# A nanobody against MbtB, variant by variant

The target, from the actinomycete phenyloxazoline synthase MbtB: MDKSPNPTEQDLRETLAPLLGIDPAEIDPDANLVVLGLSSLEIMRLISRWRKSGVPAQFDALVAAPTLNGWIAHFAAVTGAPAVESGTGR

The starting nanobody: EVQLVESGGGLVQPGGSLTLSCAASGFLSSFSLVAWYRQAPGKKRELVAGIDSDGEAMYMDSVKGRFTISRDNAKNSVYLQMNSLRAEDTAVYYCAAYREGYPGLEYWGQGTLVTVSS

Predicted starting complex, target first:
Amino acid sequence: MDKSPNPTEQDLRETLAPLLGIDPAEIDPDANLVVLGLSSLEIMRLISRWRKSGVPAQFDALVAAPTLNGWIAHFAAVTGAPAVESGTGR
Amino acid sequence: EVQLVESGGGLVQPGGSLTLSCAASGFLSSFSLVAWYRQAPGKKRELVAGIDSDGEAMYMDSVKGRFTISRDNAKNSVYLQMNSLRAEDTAVYYCAAYREGYPGLEYWGQGTLVTVSS
């Protein structure tokens, strides 16, 4: 288990699956979550939850890349997570 | 049964100010989020700002610094203070609320028109 406050890919799948009405394992990590049915109100509610847990997610960034992979990258960027987890530079 | 009613729309000059109100007929505390959206003629409805049950606000970049969202639980209402209004702010403004659940439920008001014109 990662000690980072960032949601893992699996954390996101478990959170989003009930909202999308599909199995967590079936969420394509590059699929557009908004096209899959995630509303902007739901995204704002998730941001509220994440900010309280120490992840200062930004709405404009999440809707610009509305995929599991895009959100994971955003969380790493806003929390300064280790480059190993994001696959990007420092 | 929950209903959301917007008020406070009207005609205002560029640079002016206007306060919108959203009154809930049910318990405002039953919503984890209340948000303002707007829809300009010929455009899709877009998010403007939201406020959660703890009073934490979120704003789209286009309105940051000009608009302030707030809530008053005693009056069962949410407000949008709009300052430094521009012609591009002209739209029908809608209040929306989200109730937690499986699935969650979204409630929408009927809208109030804001026209910014010289």
């Amino acid at each position: 288990m990662d000690k980072s406050p960032n949601p893992t890919e699996q954390d996101l799948r478990e959170t989003l699956a009930p909202l999308l009405g599909i199995d967590p394992a079936e969420i394509d990590p590059d699929a557009n979550l908004v096209v899959l049915g995630l509303s902007s109100l739901e995204i704002m509610r998730l941001i509220s939850r994440w900010r309280k847990s120490g992840v200062p997610a930004q709405f404009d960034a999440l809707v610009a890349a509305p995929t599991l992979n895009g959100w994971i990258a955003h969380f790493a960027a806003v929390t300064g997570a280790p480059a190993v987890e994001s696959g990007t530079g420092r | 049964e929950v209903q959301l009613v917007e008020s406070g729309g009207g005609l205002v000059q560029p640079g002016g100010s206007l306060t919108l109100s959203c009154a809930a007929s049910g318990f405002l505390s039953s919503f984890s989020l209340v948000a303002w959206y707007r829809q300009a003629p010929g455009k899709k409805r877009e998010l403007v700002a939201g406020i959660d049950s703890d009073g934490e606000a979120m704003y789209m970049d286009s309105v940051k610094g000009r608009f302030t969202i707030s809530r008053d639980n005693a009056k069962n209402s949410v407000y949008l203070q709009m300052n430094s209004l521009r012609a591009e702010d002209t739209a029908v403004y809608y209040c929306a609320a989200y109730r937690e659940g499986y699935p969650g439920l979204e409630y929408w008001g009927q809208g109030t028109l804001v026209t910014v014109s010289s």

The site was a helical surface of MbtB, with hydrophobic L41, M44, I47 and F59, polar S40 and S48, basic R45, R49, R51 and K52, and acidic D60. Numbering runs sequentially along each chain, not by an antibody scheme, and every mutation was in the nanobody. All structures and binding effects here came from computation, not experiment. Each variant was built on and compared with the baseline, the best design up to that point.

## CDR2 and the neighboring loops

M58A shortened a CDR2 methionine that lay against the target's M44 and I47. Predicted binding was weaker. The variant could not be placed reliably, but alanine was probably too small to cover that hydrophobic patch.

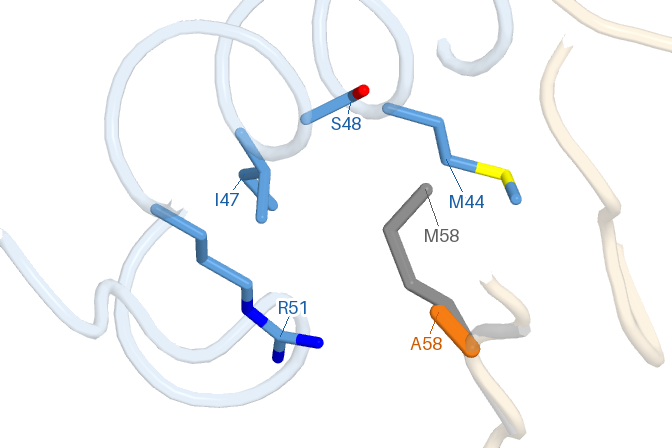
M58A laid onto the baseline pose, with the old side chain gray, the new one orange, and target M44, I47, S48 and R51 blue. Only one of the repeated predictions is pictured each time, with dashes for its possible hydrogen bonds; the description keeps to bonds found in a majority of the models.

Next door, A57Y replaced an alanine that grazed the target's R51. It scored about level with the baseline and was not kept. Y57 made a backbone hydrogen bond to R51, and nanobody A96 met target L41, without any clear benefit.

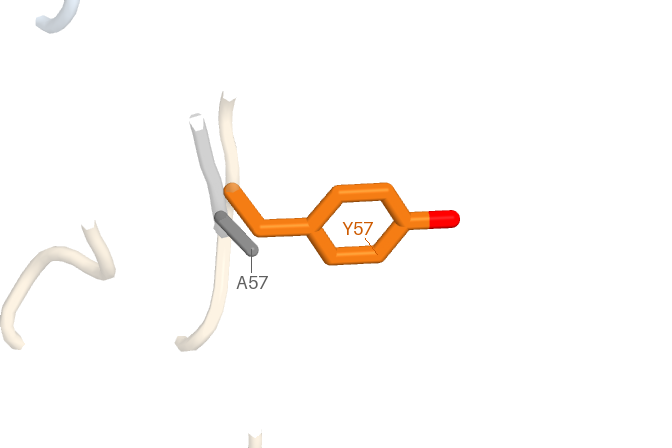
A57Y, with no target residue near enough to draw.

G50Y + D54T changed a CDR2 glycine in faint contact with target M44 and an aspartate salt-bridged to target K52. The pair came out far behind in the prediction, with no dependable binding geometry. Crowding at position 50 or the lost charge at 54 could have been responsible.

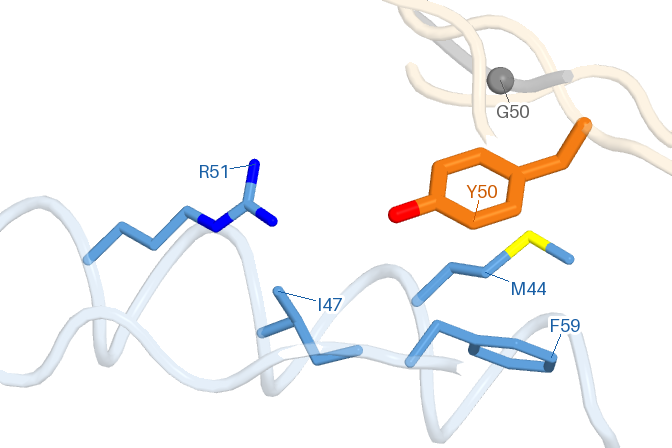
G50Y beside target M44, I47, R51 and F59.

S32E + E100Y altered a CDR1 serine with no stable partner and a CDR3 glutamate salt-bridged to target R45. Predicted binding hardly changed, and the baseline stayed. E32 formed salt bridges with target R45 and R49, while Y100 made no lasting contact, so a gain on one loop may have offset a loss on the other.

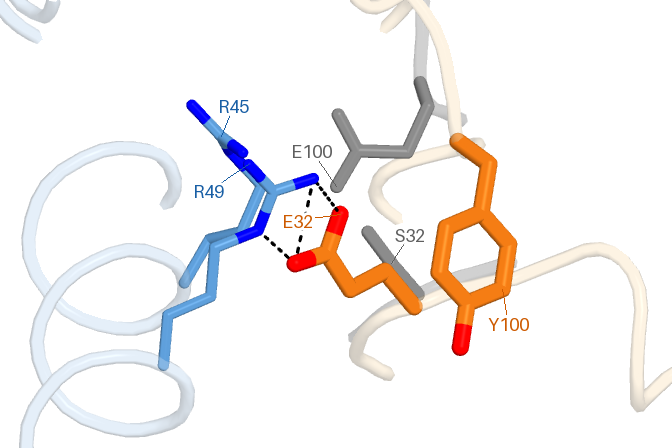
S32E + E100Y with target R45 and R49.

M58L + A97W replaced the methionine over target M44 and I47, along with a CDR3 alanine that brushed target L41. This variant scored below the baseline. Leucine kept the methionine's partners and tryptophan found no steady one, so the contacts did not reveal which mutation was costly.

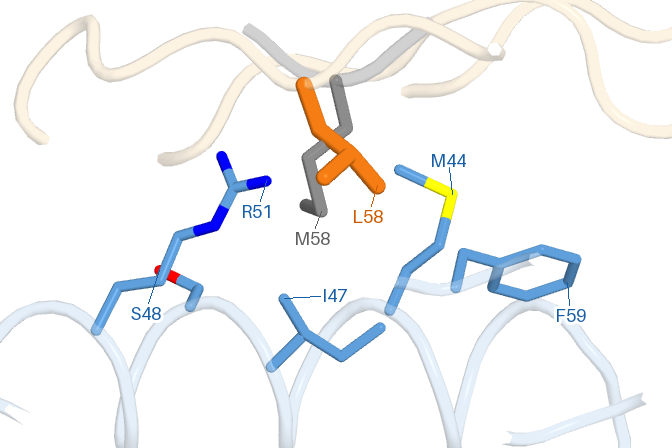
M58L among target M44, I47, S48, R51 and F59.

D54E lengthened the acid paired with target K52 by one carbon. It was predicted to improve binding and became the baseline. E54 itself only skimmed K52, but nanobody E56 gained a salt bridge to target R51, and nanobody R99 a backbone hydrogen bond to target R45. The benefit may therefore have been indirect.

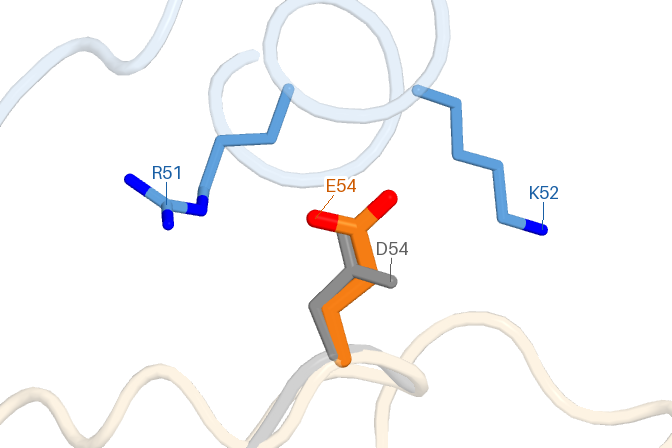
D54E near target R51 and K52, with the old binder laid onto the new pose.

Y59T removed a CDR2 aromatic ring from a position at the fringe of target M44 and F59. Predicted binding was much weaker. T59 had no persistent target contact, a small change for so large a drop. Perhaps the tyrosine supported the nanobody's own structure.

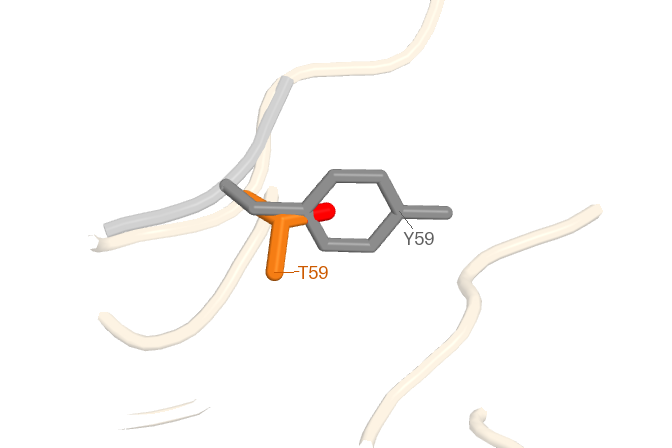
Y59T, with the old binder laid onto the new pose and no target residue close enough to show.

M58F put a ring in place of the methionine, which in this baseline contacted target M44, I47 and F59. It scored far below the baseline. Phenylalanine retained M44 and I47 but lost F59, suggesting that methionine's flexible shape mattered as well as its hydrophobicity.

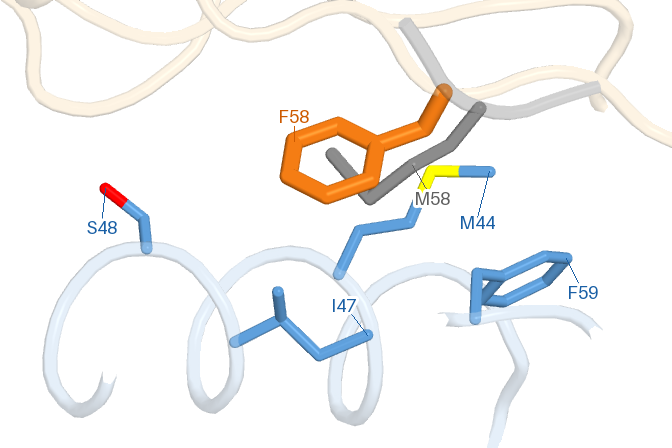
M58F with target M44, I47, S48 and F59.

## Around the target's S48, R51 and K52

S32D + D52I changed two neighbors of target S48: S32 now made a backbone hydrogen bond to it, and D52 in CDR2 rested against it. The pair came out ahead in the prediction, and both mutations were carried forward. D32 kept the hydrogen bond and added a salt bridge to target K52, while I52 lay against S48 and R51. Nanobody R99 lost its bond to R45. The new charge pair, the added nonpolar surface or both could explain the gain.

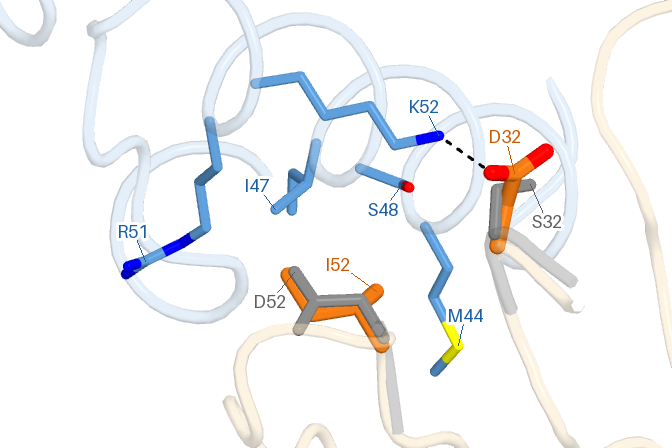
S32D + D52I with target M44, I47, S48, R51 and K52.

E56D shortened a CDR2 glutamate that lay along target R51 and formed a salt bridge with it. Predicted binding was stronger, making this the new baseline. D56 held the bridge, nanobody S53 gained a hydrogen bond to target K52, and E54 now touched R51 and paired with K52. The shorter acid may have let the loop settle more closely around these basic residues.

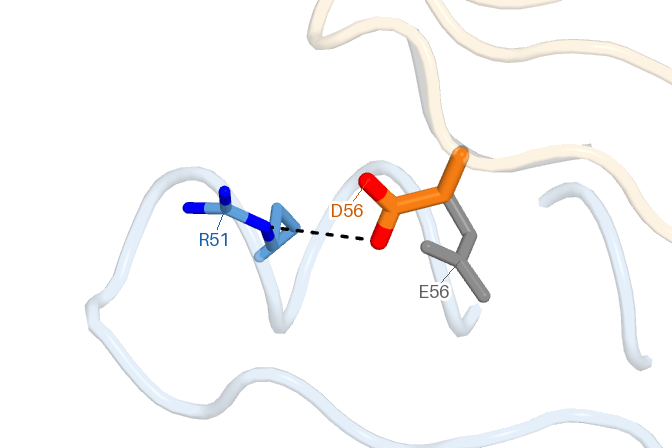
E56D next to target R51.

E54D restored the starting aspartate where glutamate was contacting target R51 and bridging to K52. The variant fell far behind in the prediction. D54 paired with R51 instead, and the hydrogen bonds from nanobody S53 to K52 and from D32 to S48 disappeared. With charge unchanged, glutamate's extra length was the likely advantage in both comparisons at this position.

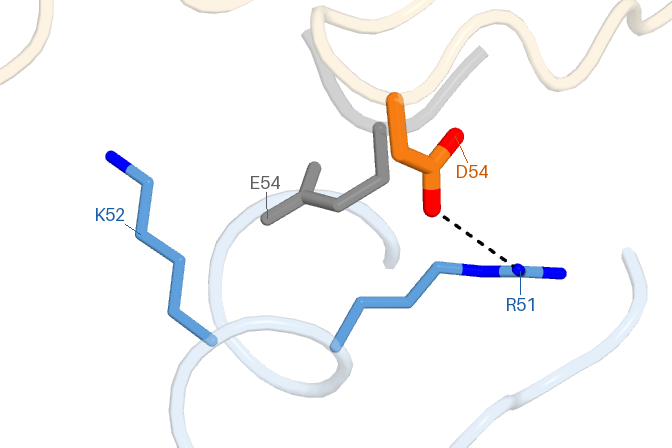
E54D with target R51 and K52.

## CDR1 and CDR3 along the target helix

Y98I replaced a CDR3 tyrosine that leaned on target L41 and R45. It was predicted to impair binding severely. Isoleucine reached the same residues, but the nanobody shifted: its framework L47 moved from target S40 and L41 to F59, its D32 lost the bond to S48, and its D61 approached the target's like-charged D60. The broad ring may have helped set the binding orientation.

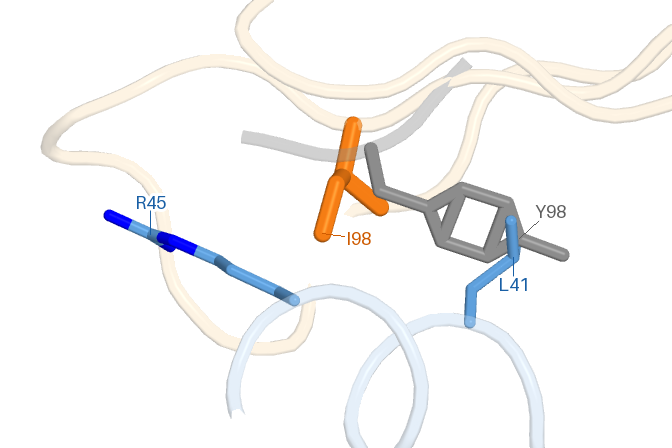
Y98I by target L41 and R45, with the old binder laid onto the new pose.

D32H exchanged the aspartate that had a salt bridge to target K52 and a backbone hydrogen bond to S48. Predicted binding was far weaker. Histidine contacted target R45 and hydrogen-bonded to S48 but no longer engaged K52. A mostly neutral ring was probably a poor substitute for an acid in such basic surroundings.

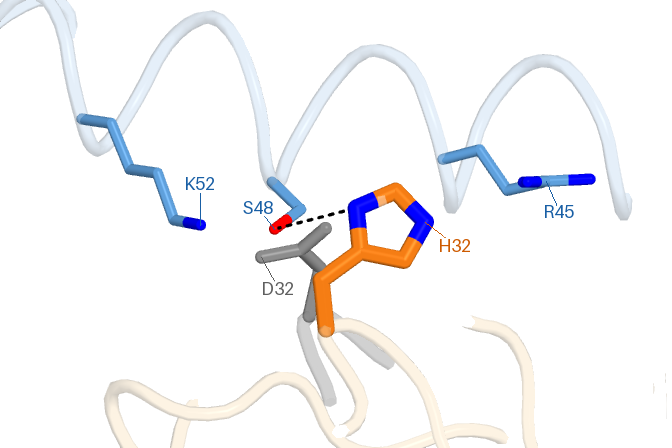
D32H with target R45, S48 and K52.

L33W + G104D changed a CDR1 leucine seated on target M44 and a CDR3 glycine at the edge of target R45. Together they scored far below the baseline. W33 reached target L41 as well as M44, and D104 stayed peripheral. The nanobody moved, bringing its I52 against I47 but separating its L47 from S40 and L41 and breaking the D32 bond to S48. Tryptophan's bulk was a plausible cause, though neither mutation was tested alone.

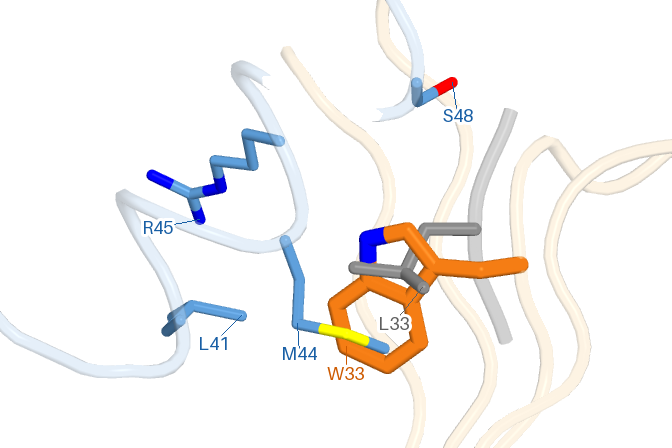
L33W among target L41, M44, R45 and S48.

G104Q gave a polar side chain to the same glycine near target R45. The prediction was essentially unchanged, so glycine stayed. Q104 only brushed target R45 and R49, and nanobody E100 gained a salt bridge to R45. This position seemed to have room to spare but little to grip.

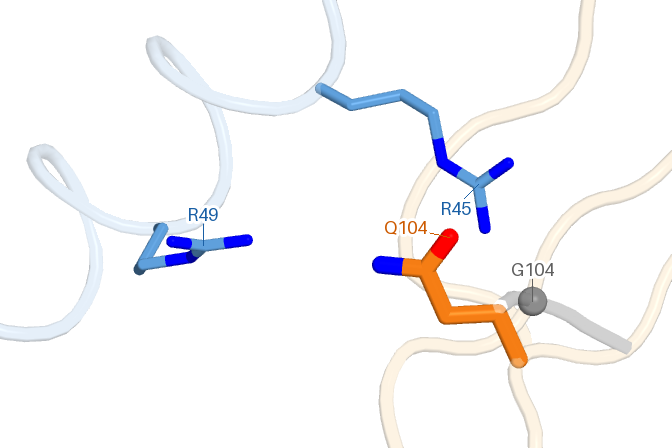
G104Q near target R45 and R49.

E100Q neutralized a glutamate that by now made only glancing contact with target R49. It roughly tied with the baseline and was not adopted. Q100 lay against target K52, while nanobody D32 switched its salt bridge from K52 to R45, possibly an even trade.

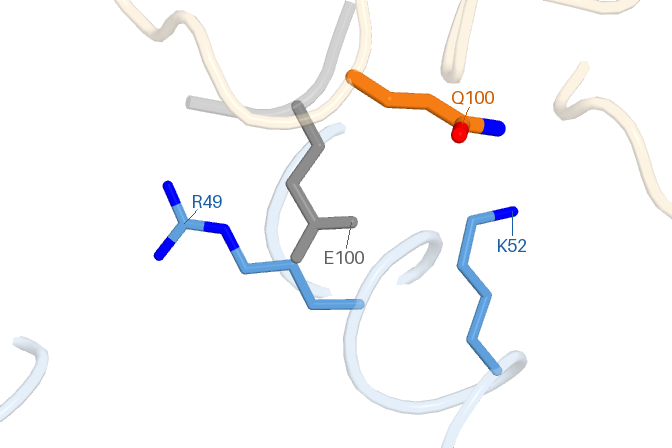
E100Q with target R49 and K52.

## Facing the target's M44

L33D put an acid in place of the leucine covering target M44. Predicted binding weakened sharply. D33 formed a salt bridge with target R45, but the pose changed: nanobody D32 lost its bonds to S48 and K52, L47 left target L41, and D61 neared target D60. The new charge pair apparently could not repay the loss of hydrophobic contact and the disruption around it.

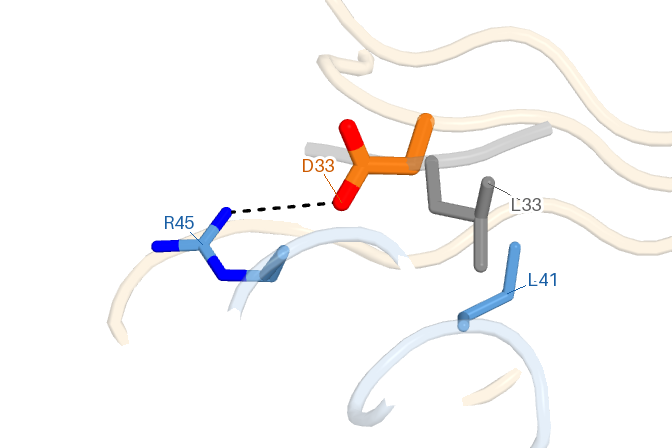
L33D by target L41 and R45, with the old binder laid onto the new pose.

G50M + S53Q enlarged the glycine just touching target M44 and the serine hydrogen-bonded to target K52. This variant came out far behind in the prediction, and its position on the target was uncertain. As with G50Y, a large side chain may not have fitted, but both tests included a second mutation.

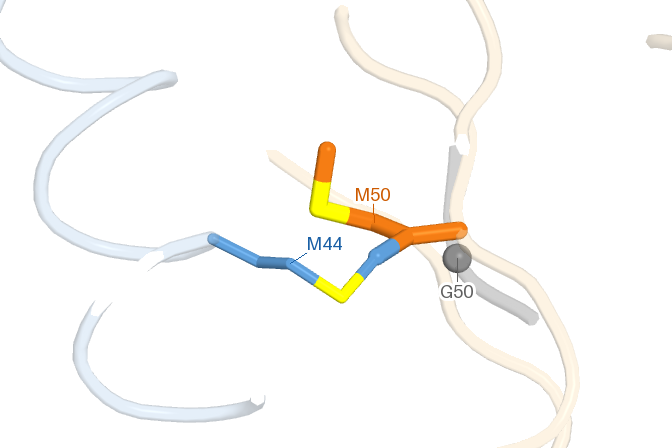
G50M beside target M44.

## The whole interface

The best design carried S32D + D52I + D54E + E56D. It scored far above the start, with a confidently modelled interface.

Its sequence: EVQLVESGGGLVQPGGSLTLSCAASGFLSSFDLVAWYRQAPGKKRELVAGIISEGDAMYMDSVKGRFTISRDNAKNSVYLQMNSLRAEDTAVYYCAAYREGYPGLEYWGQGTLVTVSS

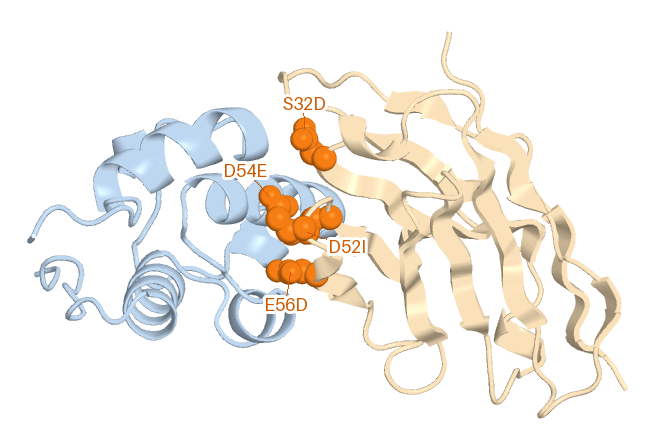
The final complex, with the target pale blue, the nanobody pale orange, and side chains that differ from the start as orange spheres.

Against the target's hydrophobic patch, the predictions favored nonpolar side chains of particular shapes: leucine at 33 on M44, methionine at 58 across M44, I47 and F59, and tyrosine at 98 over L41 and the adjoining R45. The nanobody's framework L47 and M60 extended this surface and its K64 paired with target D60, though these were never varied.

Against target R51 and K52, the predictions favored acids of specific length: aspartate at 32, glutamate at 54 and aspartate at 56, accompanied by I52 and a hydrogen-bonding S53. The substitutions tried alone at 57, 100 and 104 made little difference.

The predictions argued against an acid at 33, a small or aromatic residue at 58, histidine at 32, and losing the tyrosines at 59 or 98. Less certainly, they also disfavored bulk at 33 and 50. Even on this basic surface, an added salt bridge was not enough by itself: the favored designs paired charges while keeping the hydrophobic patch covered.